Biochemist: The target is a peptidase from Erythrobacteraceae: MKLEVSSSVIDAMLREAAKAAPHEACGVLLGRVDAALAHIVGIKPAANVATTPHIHFEIDSQTLIDCHRDARSGGPAVVGYYHSHPTGPASPSATDRSQAAGDRRVWAIIGEGQVRFWHDTADGFAELSCVIIPG

The starting binder is a nanobody: EVQLVESGGGVVQPGGSLRLSCAASGFTFSRSLMYWYRQAAGIERELIASIGIDGSTDYVDSVKGRFTISRDNSENTMYLQMNSLRAEDTGLYYCAALVQRPEGIGDYWGQGTLVTVSS

Modelled complex:
């Protein structure tokens, strides 16, 4: 799968991660998806409602409900999800890997001042190269 | 281990009714969005109904007024009441959940239960 990401999305995720530290930031990746291409054009930041938000994330259910409803009503598609690692790299942890659904969604992970993208495949996480689009 | 097990499918005449159940385990059911999908032969799965943690529901136009999604958090079970069934409702019906874990989120699916509407 090819991935295109608007530069404003990168900036927004970095800002959300900085604002949430030392807690994990989390939210929804919005855009368009077809069989060969995903284009992320926005994010929906969410409250992290995990009981231990320094090391875990849980996206607020109302945000998830709203995003999926909007997608069915002609709004932007849910491409995937993002979260930050306040003290770790921008890659899936052992916990992330053990709890992955294999549902083919895109994950964006923010860590060490950078954003990296991952595809949750049946065979595990595979890093995605992305093309950054001005805007 | 997340598990979703559908039941209640079968053969029914047009105009009849069926109630599908989805028994869930291995995750916090009350905090998960739940869905029903259906798949006719040779077609991609179609989302037909969803229910949020607050009990809010949504349906595609083709089933509105005929199907009712519900959940019972004390039994970890979701239901789909299907009334006024039509031949075009024939298909494999899947339960699905958007499950969150401390470091993960994703969709999980059951194996499906077959509904056949024939005269």
């Amino acid at each position: 799968m090819k991935l295109e990401v608007s530069s404003s999305v990168i900036d927004a995720m970095l800002r959300e991660a900085a604002k949430a530290a030392p807690h994990e930031a989390c939210g929804v990746l919005l855009g368009r998806v077809d069989a060969a291409l995903a284009h992320i054009v926005g994010i929906k930041p969410a409250a992290n409602v995990a009981t231990t938000p320094h090391i875990h994330f849980e996206i607020d259910s109302q945000t998830l409900i709203d995003c999926h409803r909007d997608a069915r009503s002609g709004g932007p598609a849910v491409v995937g999800y993002y979260h930050s690692h306040p003290t770790g790299p921008a890659s899936p942890s052992a916990t992330d890997r053990s709890q992955a659904a294999g549902d083919r969604r895109v994950w964006a992970i923010i860590g060490e001042g950078q954003v990296r993208f991952w595809h949750d495949t049946a065979d595990g996480f595979a890093e995605l190269s992305c093309v950054i689009i001005p805007g | 281990e997340v598990q979703l097990v559908e039941s209640g499918g079968g053969v029914v005449q047009p105009g009849g009714s069926l109630r599908l159940s989805c028994a869930a385990s291995g995750f916090t059911f009350s905090r998960s969005l739940m869905y029903w999908y259906r798949q006719a032969a040779g077609i991609e799965r179609e989302l037909i109904a969803s229910i949020g943690i607050d009990g809010s529901t949504d349906y595609v136009d083709s089933v509105k007024g005929r199907f009712t999604i519900s959940r019972d958090n004390s039994e970890n079970t979701m239901y789909l009441q299907m009334n006024s069934l039509r031949a075009e409702d024939t298909g494999l019906y899947y339960c699905a959940a958007l499950v969150q874990r401390p470091e993960g989120i994703g969709d999980y699916w059951g194996q499906g239960t077959l509904v056949t509407v024939s005269s």

Where do they meet?

Structural biologist: The site spans a target loop containing His56, Phe57, Glu58 and Ile59, a helix bearing Leu64, Ile65, His68, Arg69 and Arg72, and a region including Tyr81, Asp96, Asp103 and Arg105. Numbering is sequential along each chain and follows no antibody scheme. All structures and binding effects here are computed predictions, not experimental findings.

Biochemist: What does histidine in place of Asp107 do in the binder's CDR3?

Structural biologist: Asp107 forms a salt bridge with target Arg105 and a backbone hydrogen bond to target Asp103, despite their like charges. The edit is predicted to be neutral, so the starting design remains the baseline. The pose changes, however, with histidine hydrogen-bonding to target Asp11 and touching Leu14, so this says little about tolerance at the original site.

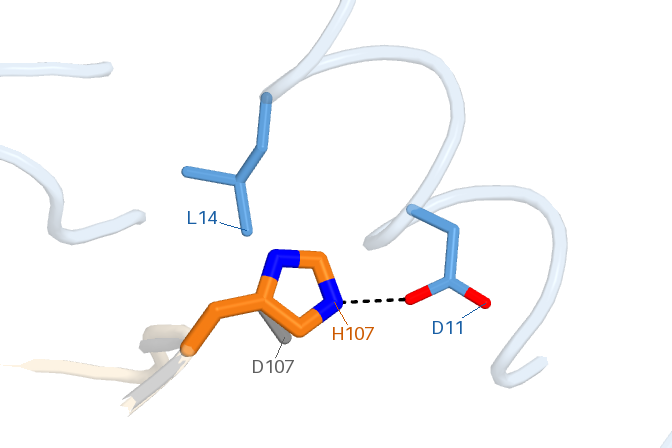
Histidine (orange) in place of Asp107 (gray), with target Asp11 and Leu14 (blue) and the old binder laid onto the new pose. Each close-up shows one of several predicted models, with close polar atoms joined by dashes; a bond that most other predictions lack is treated as absent in the text.

Biochemist: And serine in place of Glu103, also in CDR3?

Structural biologist: Glu103 rests against target His56 and Thr95, close to the acidic Glu24 and Asp96. Serine comes out ahead in the prediction and enters the baseline. It hydrogen-bonds to target His56 and lies against Phe57, pairing backbone to backbone. A small, uncharged residue probably relieves repulsion and fits the loop better.

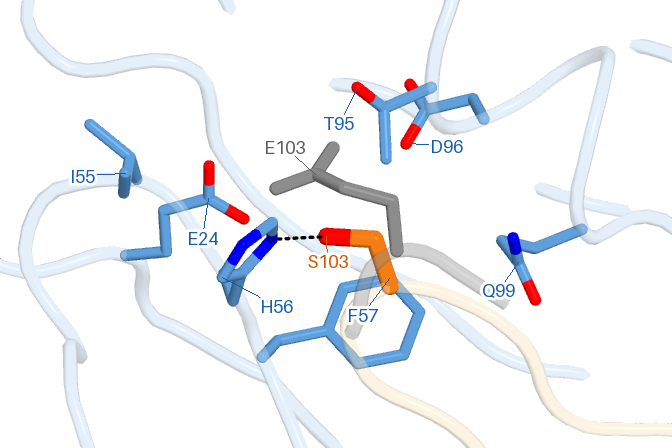
Serine in place of Glu103, with target Glu24, His56, Phe57, Thr95 and Asp96.

Biochemist: How does histidine in place of Asp107 fare on this baseline?

Structural biologist: The aspartate still engages target Asp103 and Arg105. This time there is a large predicted loss, and no reliable pose emerges. Losing the salt bridge may contribute, but the contacts don't explain why the two backgrounds differ.

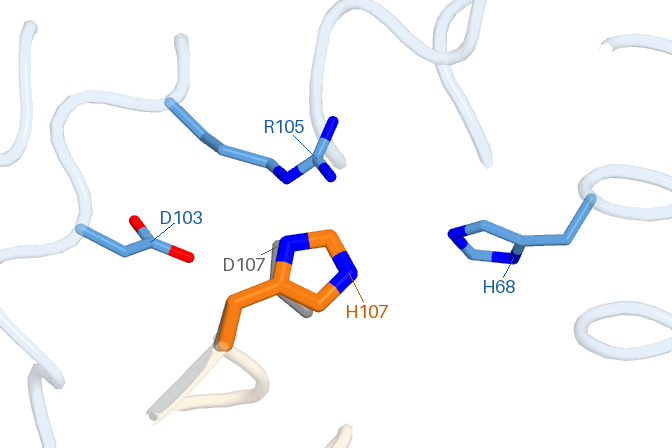
Histidine in place of Asp107, laid onto the earlier pose, with target His68, Asp103 and Arg105.

Biochemist: What about leucine in place of Gln100?

Structural biologist: This CDR3 glutamine lies against target Glu58 and Ile59 and hydrogen-bonds to the Ile59 backbone. Leucine is predicted to weaken binding greatly. The binder's placement becomes uncertain, plausibly because a hydrocarbon side chain cannot supply that bond.

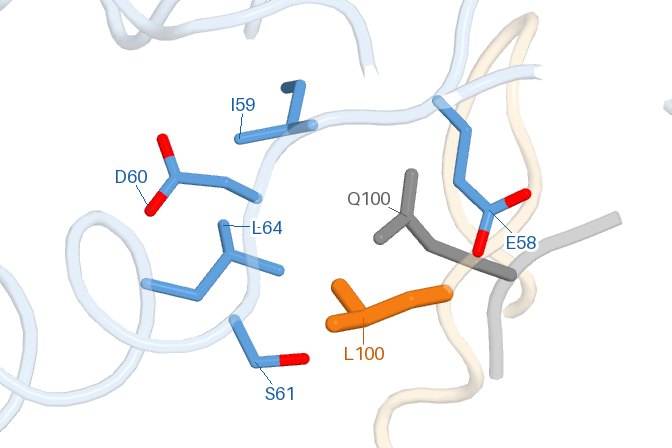
Leucine in place of Gln100, laid onto the earlier pose, with target Glu58, Ile59 and Leu64.

Biochemist: Suppose the binder has isoleucine in place of Asp107?

Structural biologist: That removes the charged partner of target Arg105, and the design comes out behind in the prediction. It adopts another pose, with isoleucine against target Asp11 and Leu14, suggesting that the aspartate helps set the original orientation.

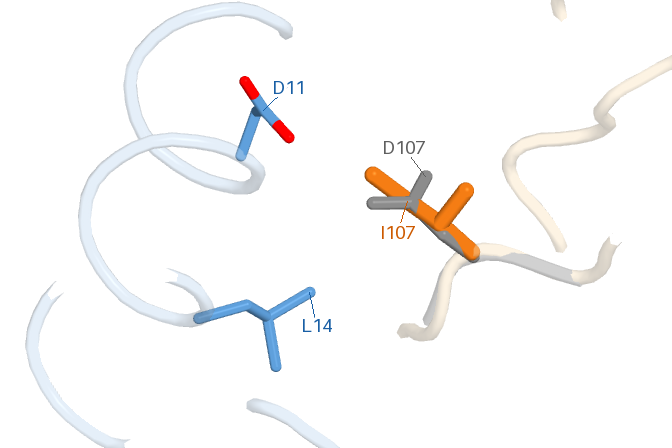
Isoleucine in place of Asp107, with target Asp11 and Leu14 and the old binder laid onto the new pose.

Biochemist: And glutamine in place of Asp107?

Structural biologist: The same contacts with target Asp103 and Arg105 are at stake. Glutamine is computed to be strongly unfavorable, with no dependable pose. Polarity alone apparently cannot stand in for the negative charge.

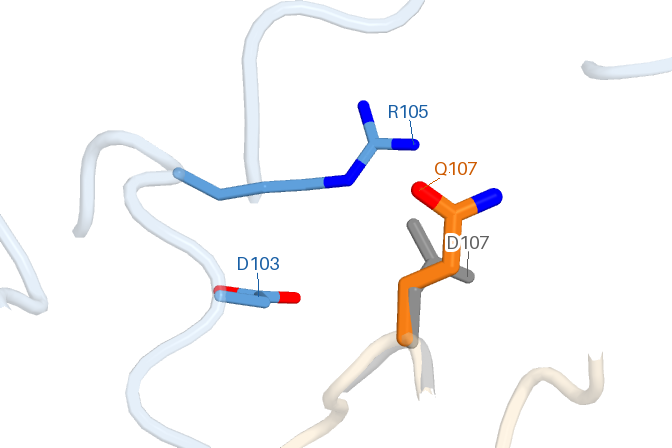
Glutamine in place of Asp107, laid onto the earlier pose, with target Asp103 and Arg105.

Biochemist: What happens with arginine in place of Pro102?

Structural biologist: This CDR3 proline leans on target His56. The edit is predicted to be neutral, so proline stays. Arginine also meets His56, although binder Ser103 loses its hydrogen bond there. Neither that bond nor the proline ring seems essential.

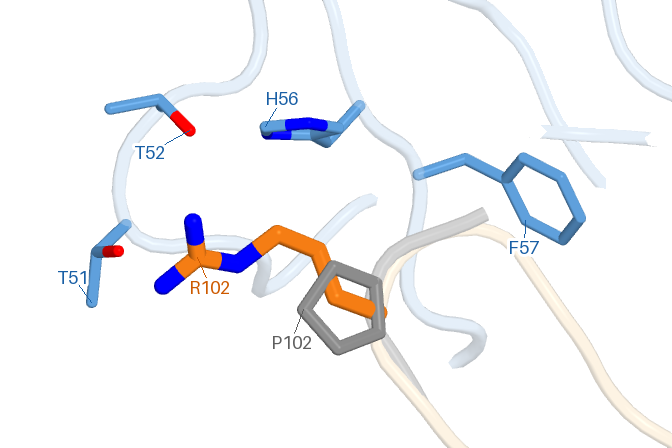
Arginine in place of Pro102, with target Thr51, Thr52, His56 and Phe57.

Biochemist: How about tyrosine in place of Asp107?

Structural biologist: Again the old residue pairs with target Arg105 and bonds to Asp103. Tyrosine is predicted to be deleterious. It sits against target Asp11 and Leu14 in a different pose, which again fits an orienting role for the aspartate.

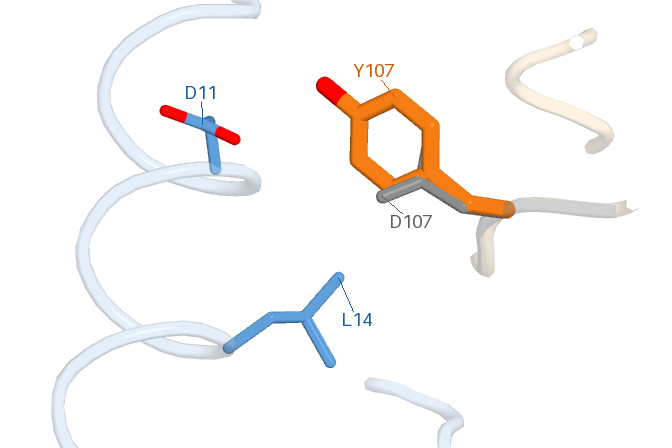
Tyrosine in place of Asp107, with target Asp11 and Leu14 and the old binder laid onto the new pose.

Biochemist: What does tyrosine in place of Ile105 do?

Structural biologist: Ile105, in CDR3, nestles among target Phe57, Leu64, Tyr81 and Trp107. The design falls far behind in the prediction and cannot be placed with confidence. A bulky ring with a polar tip probably fits this hydrophobic pocket poorly.

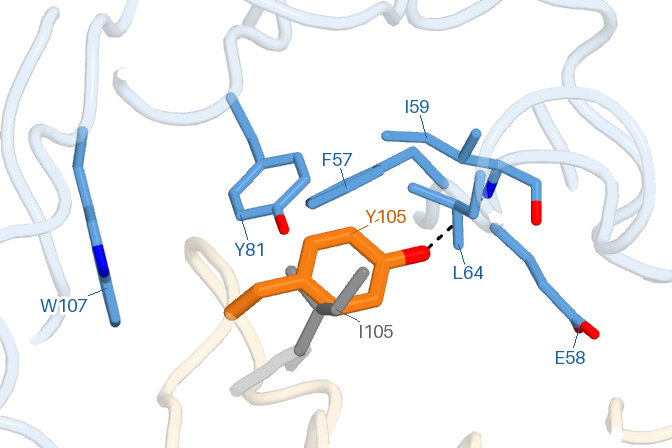
Tyrosine in place of Ile105, with target Phe57, Leu64, Tyr81 and Trp107.

Biochemist: In CDR2, what about asparagine in place of Asp58?

Structural biologist: Asp58 lies against target Arg72 in a salt bridge. Predicted binding is essentially unchanged, and aspartate is kept. Asparagine only grazes target Arg72 and Ser73, so this particular bridge seems to contribute little.

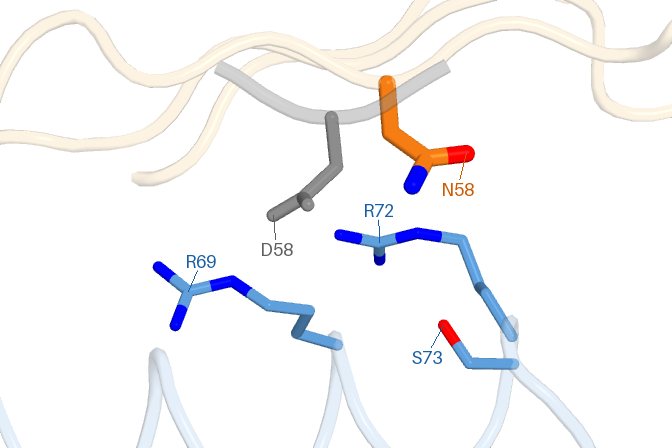
Asparagine in place of Asp58, with target Arg69, Arg72 and Ser73.

Biochemist: And tyrosine in place of Gln100?

Structural biologist: Glutamine touches target Glu58 and bonds to the Ile59 backbone. Tyrosine brings a large predicted loss, leaving no trustworthy pose. Together with leucine, this suggests that the loop needs glutamine's slim shape and hydrogen-bonding amide.

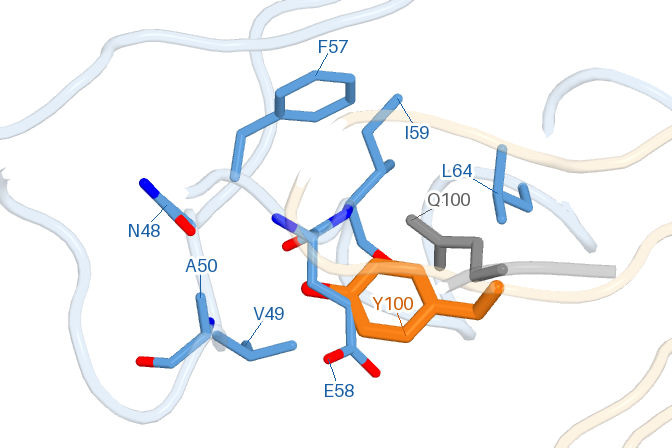
Tyrosine in place of Gln100, laid onto the earlier pose, with target Phe57, Glu58, Ile59 and Leu64.

Biochemist: What follows from leucine in place of Tyr59?

Structural biologist: This CDR2 tyrosine has no persistent contact with the target. The edit is computed to be neutral and is not carried forward. Leucine makes no lasting contact either, which probably explains the indifference.

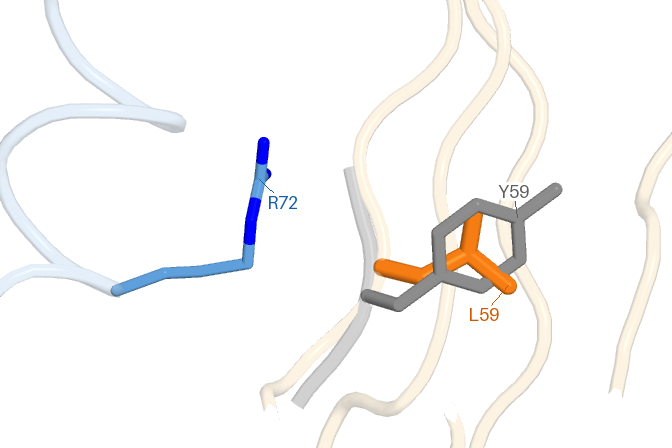
Leucine in place of Tyr59, with target Arg72.

Biochemist: How does phenylalanine in place of Ser103 fare?

Structural biologist: The serine hydrogen-bonds with target His56 and the Phe57 backbone. Phenylalanine is predicted to be strongly deleterious. Without a reliable pose its contacts are unknown, but the ring may be too large. Serine outranks both glutamate and phenylalanine, which points to a preference for something small and uncharged.

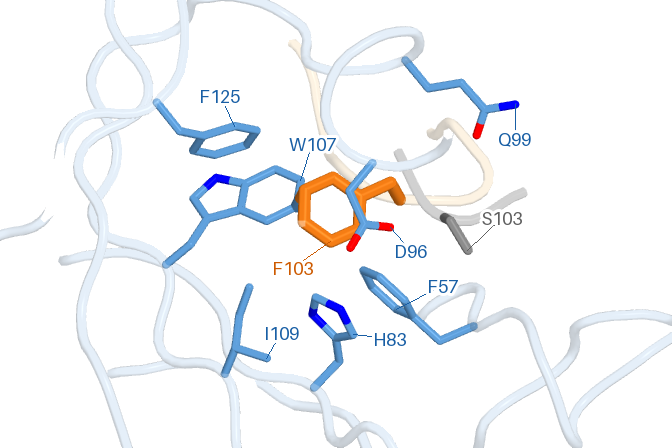
Phenylalanine in place of Ser103, with target Phe57, His83, Asp96 and Trp107.

Biochemist: And leucine in place of Ile105?

Structural biologist: Isoleucine contacts target Phe57, Leu64, Tyr81 and Trp107. The designs come out about level in the prediction, so isoleucine stays. Leucine keeps these contacts except Phe57. The pocket seems to accept an aliphatic residue of similar size far more readily than tyrosine.

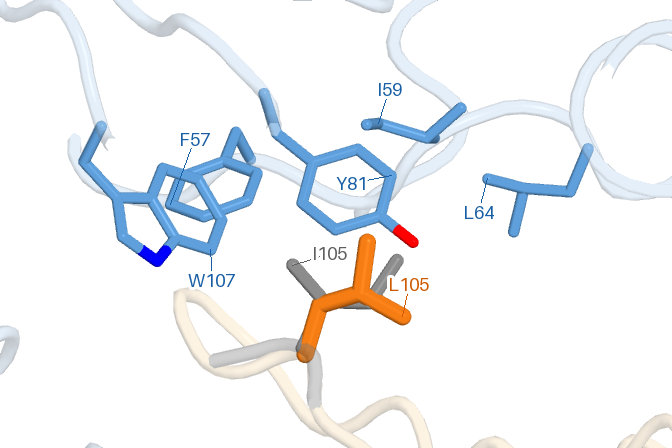
Leucine in place of Ile105, with target Phe57, Leu64, Tyr81 and Trp107.

Biochemist: What about leucine in place of Tyr108?

Structural biologist: Tyr108, in CDR3, rests on target Ala101. The edit is predicted to weaken binding. Leucine finds no steady partner, and binder Ile105 loses touch with target Trp107. Binder Arg101 gains hydrogen bonds to target Gln99, but these apparently don't make up for the lost packing.

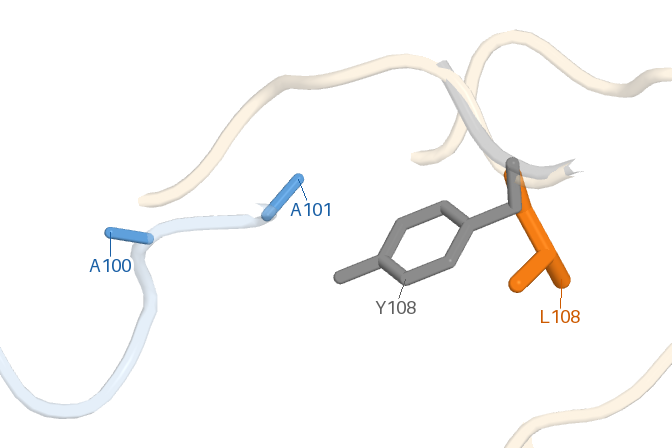
Leucine in place of Tyr108, with target Ala100 and Ala101.

Biochemist: What does aspartate in place of Gly52 do?

Structural biologist: This CDR2 glycine just brushes target Ile65. Aspartate gives a large predicted gain and joins the baseline. It presses against Ile65 and forms salt bridges with target Arg69 and Arg72. Binder Leu33, Ser50 and Ile53 gain packing against target His68, Arg72 and Ile65, respectively, while binder Leu98 loses contact with target Leu64. The likely reason is that a negative side chain complements the arginines and seats the binder more snugly on the helix.

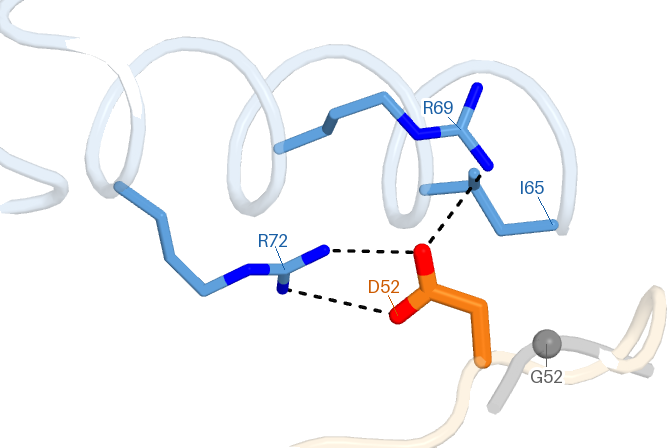
Aspartate in place of Gly52, with target Ile65, Arg69 and Arg72.

Biochemist: And serine in place of Tyr35, in CDR1?

Structural biologist: Tyr35 makes only glancing contact with target His68 and Arg72. The edit is predicted to be neutral, leaving the baseline as it is. Serine has no consistent contact, and binder Leu33 loses its packing against target Ile65. The tyrosine appears peripheral.

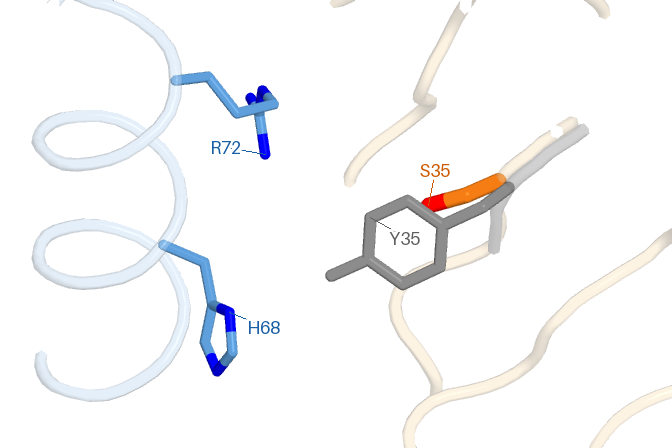
Serine in place of Tyr35, with target His68 and Arg72.

Biochemist: Which design is best overall?

Structural biologist: The one with serine in place of Glu103 and aspartate in place of Gly52. It comes out far ahead of the start in the prediction, with a confidently modelled interface: EVQLVESGGGVVQPGGSLRLSCAASGFTFSRSLMYWYRQAAGIERELIASIDIDGSTDYVDSVKGRFTISRDNSENTMYLQMNSLRAEDTGLYYCAALVQRPSGIGDYWGQGTLVTVSS

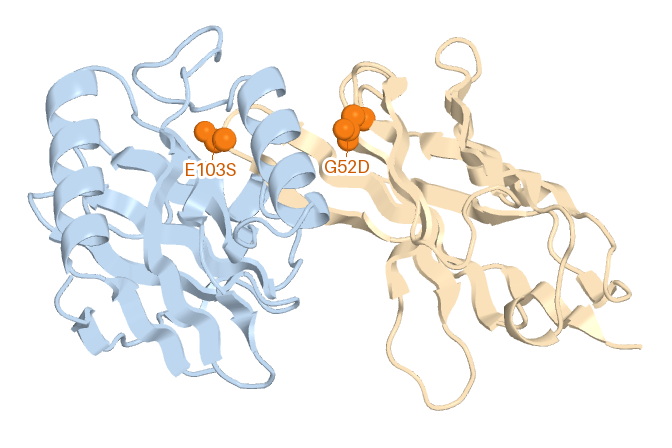
The whole final complex, with the target pale blue, the binder pale orange, and binder Asp52 and Ser103 as orange spheres.

Biochemist: So what does this target want from a binder?

Structural biologist: Along the helix, the predictions favor aspartate at binder position 52, facing target Arg69 and Arg72. Placement seems to matter, since removing the charge at binder position 58 changes little before Asp52 is present.

In CDR3, they favor glutamine at 100 to bond with the target's loop backbone, a small uncharged residue such as serine at 103, and isoleucine or leucine at 105 for the hydrophobic pocket. They also favor aspartate at 107, opposite target Arg105, and tyrosine at 108, against target Ala101. Binder positions 35, 59 and 102 each tolerate the replacement tried.

The predictions argue against an acid or a large ring at binder position 103, leucine or tyrosine at 100, tyrosine at 105 and leucine at 108. They also discourage giving up Asp107, since every replacement tried either changes the pose or leaves it uncertain.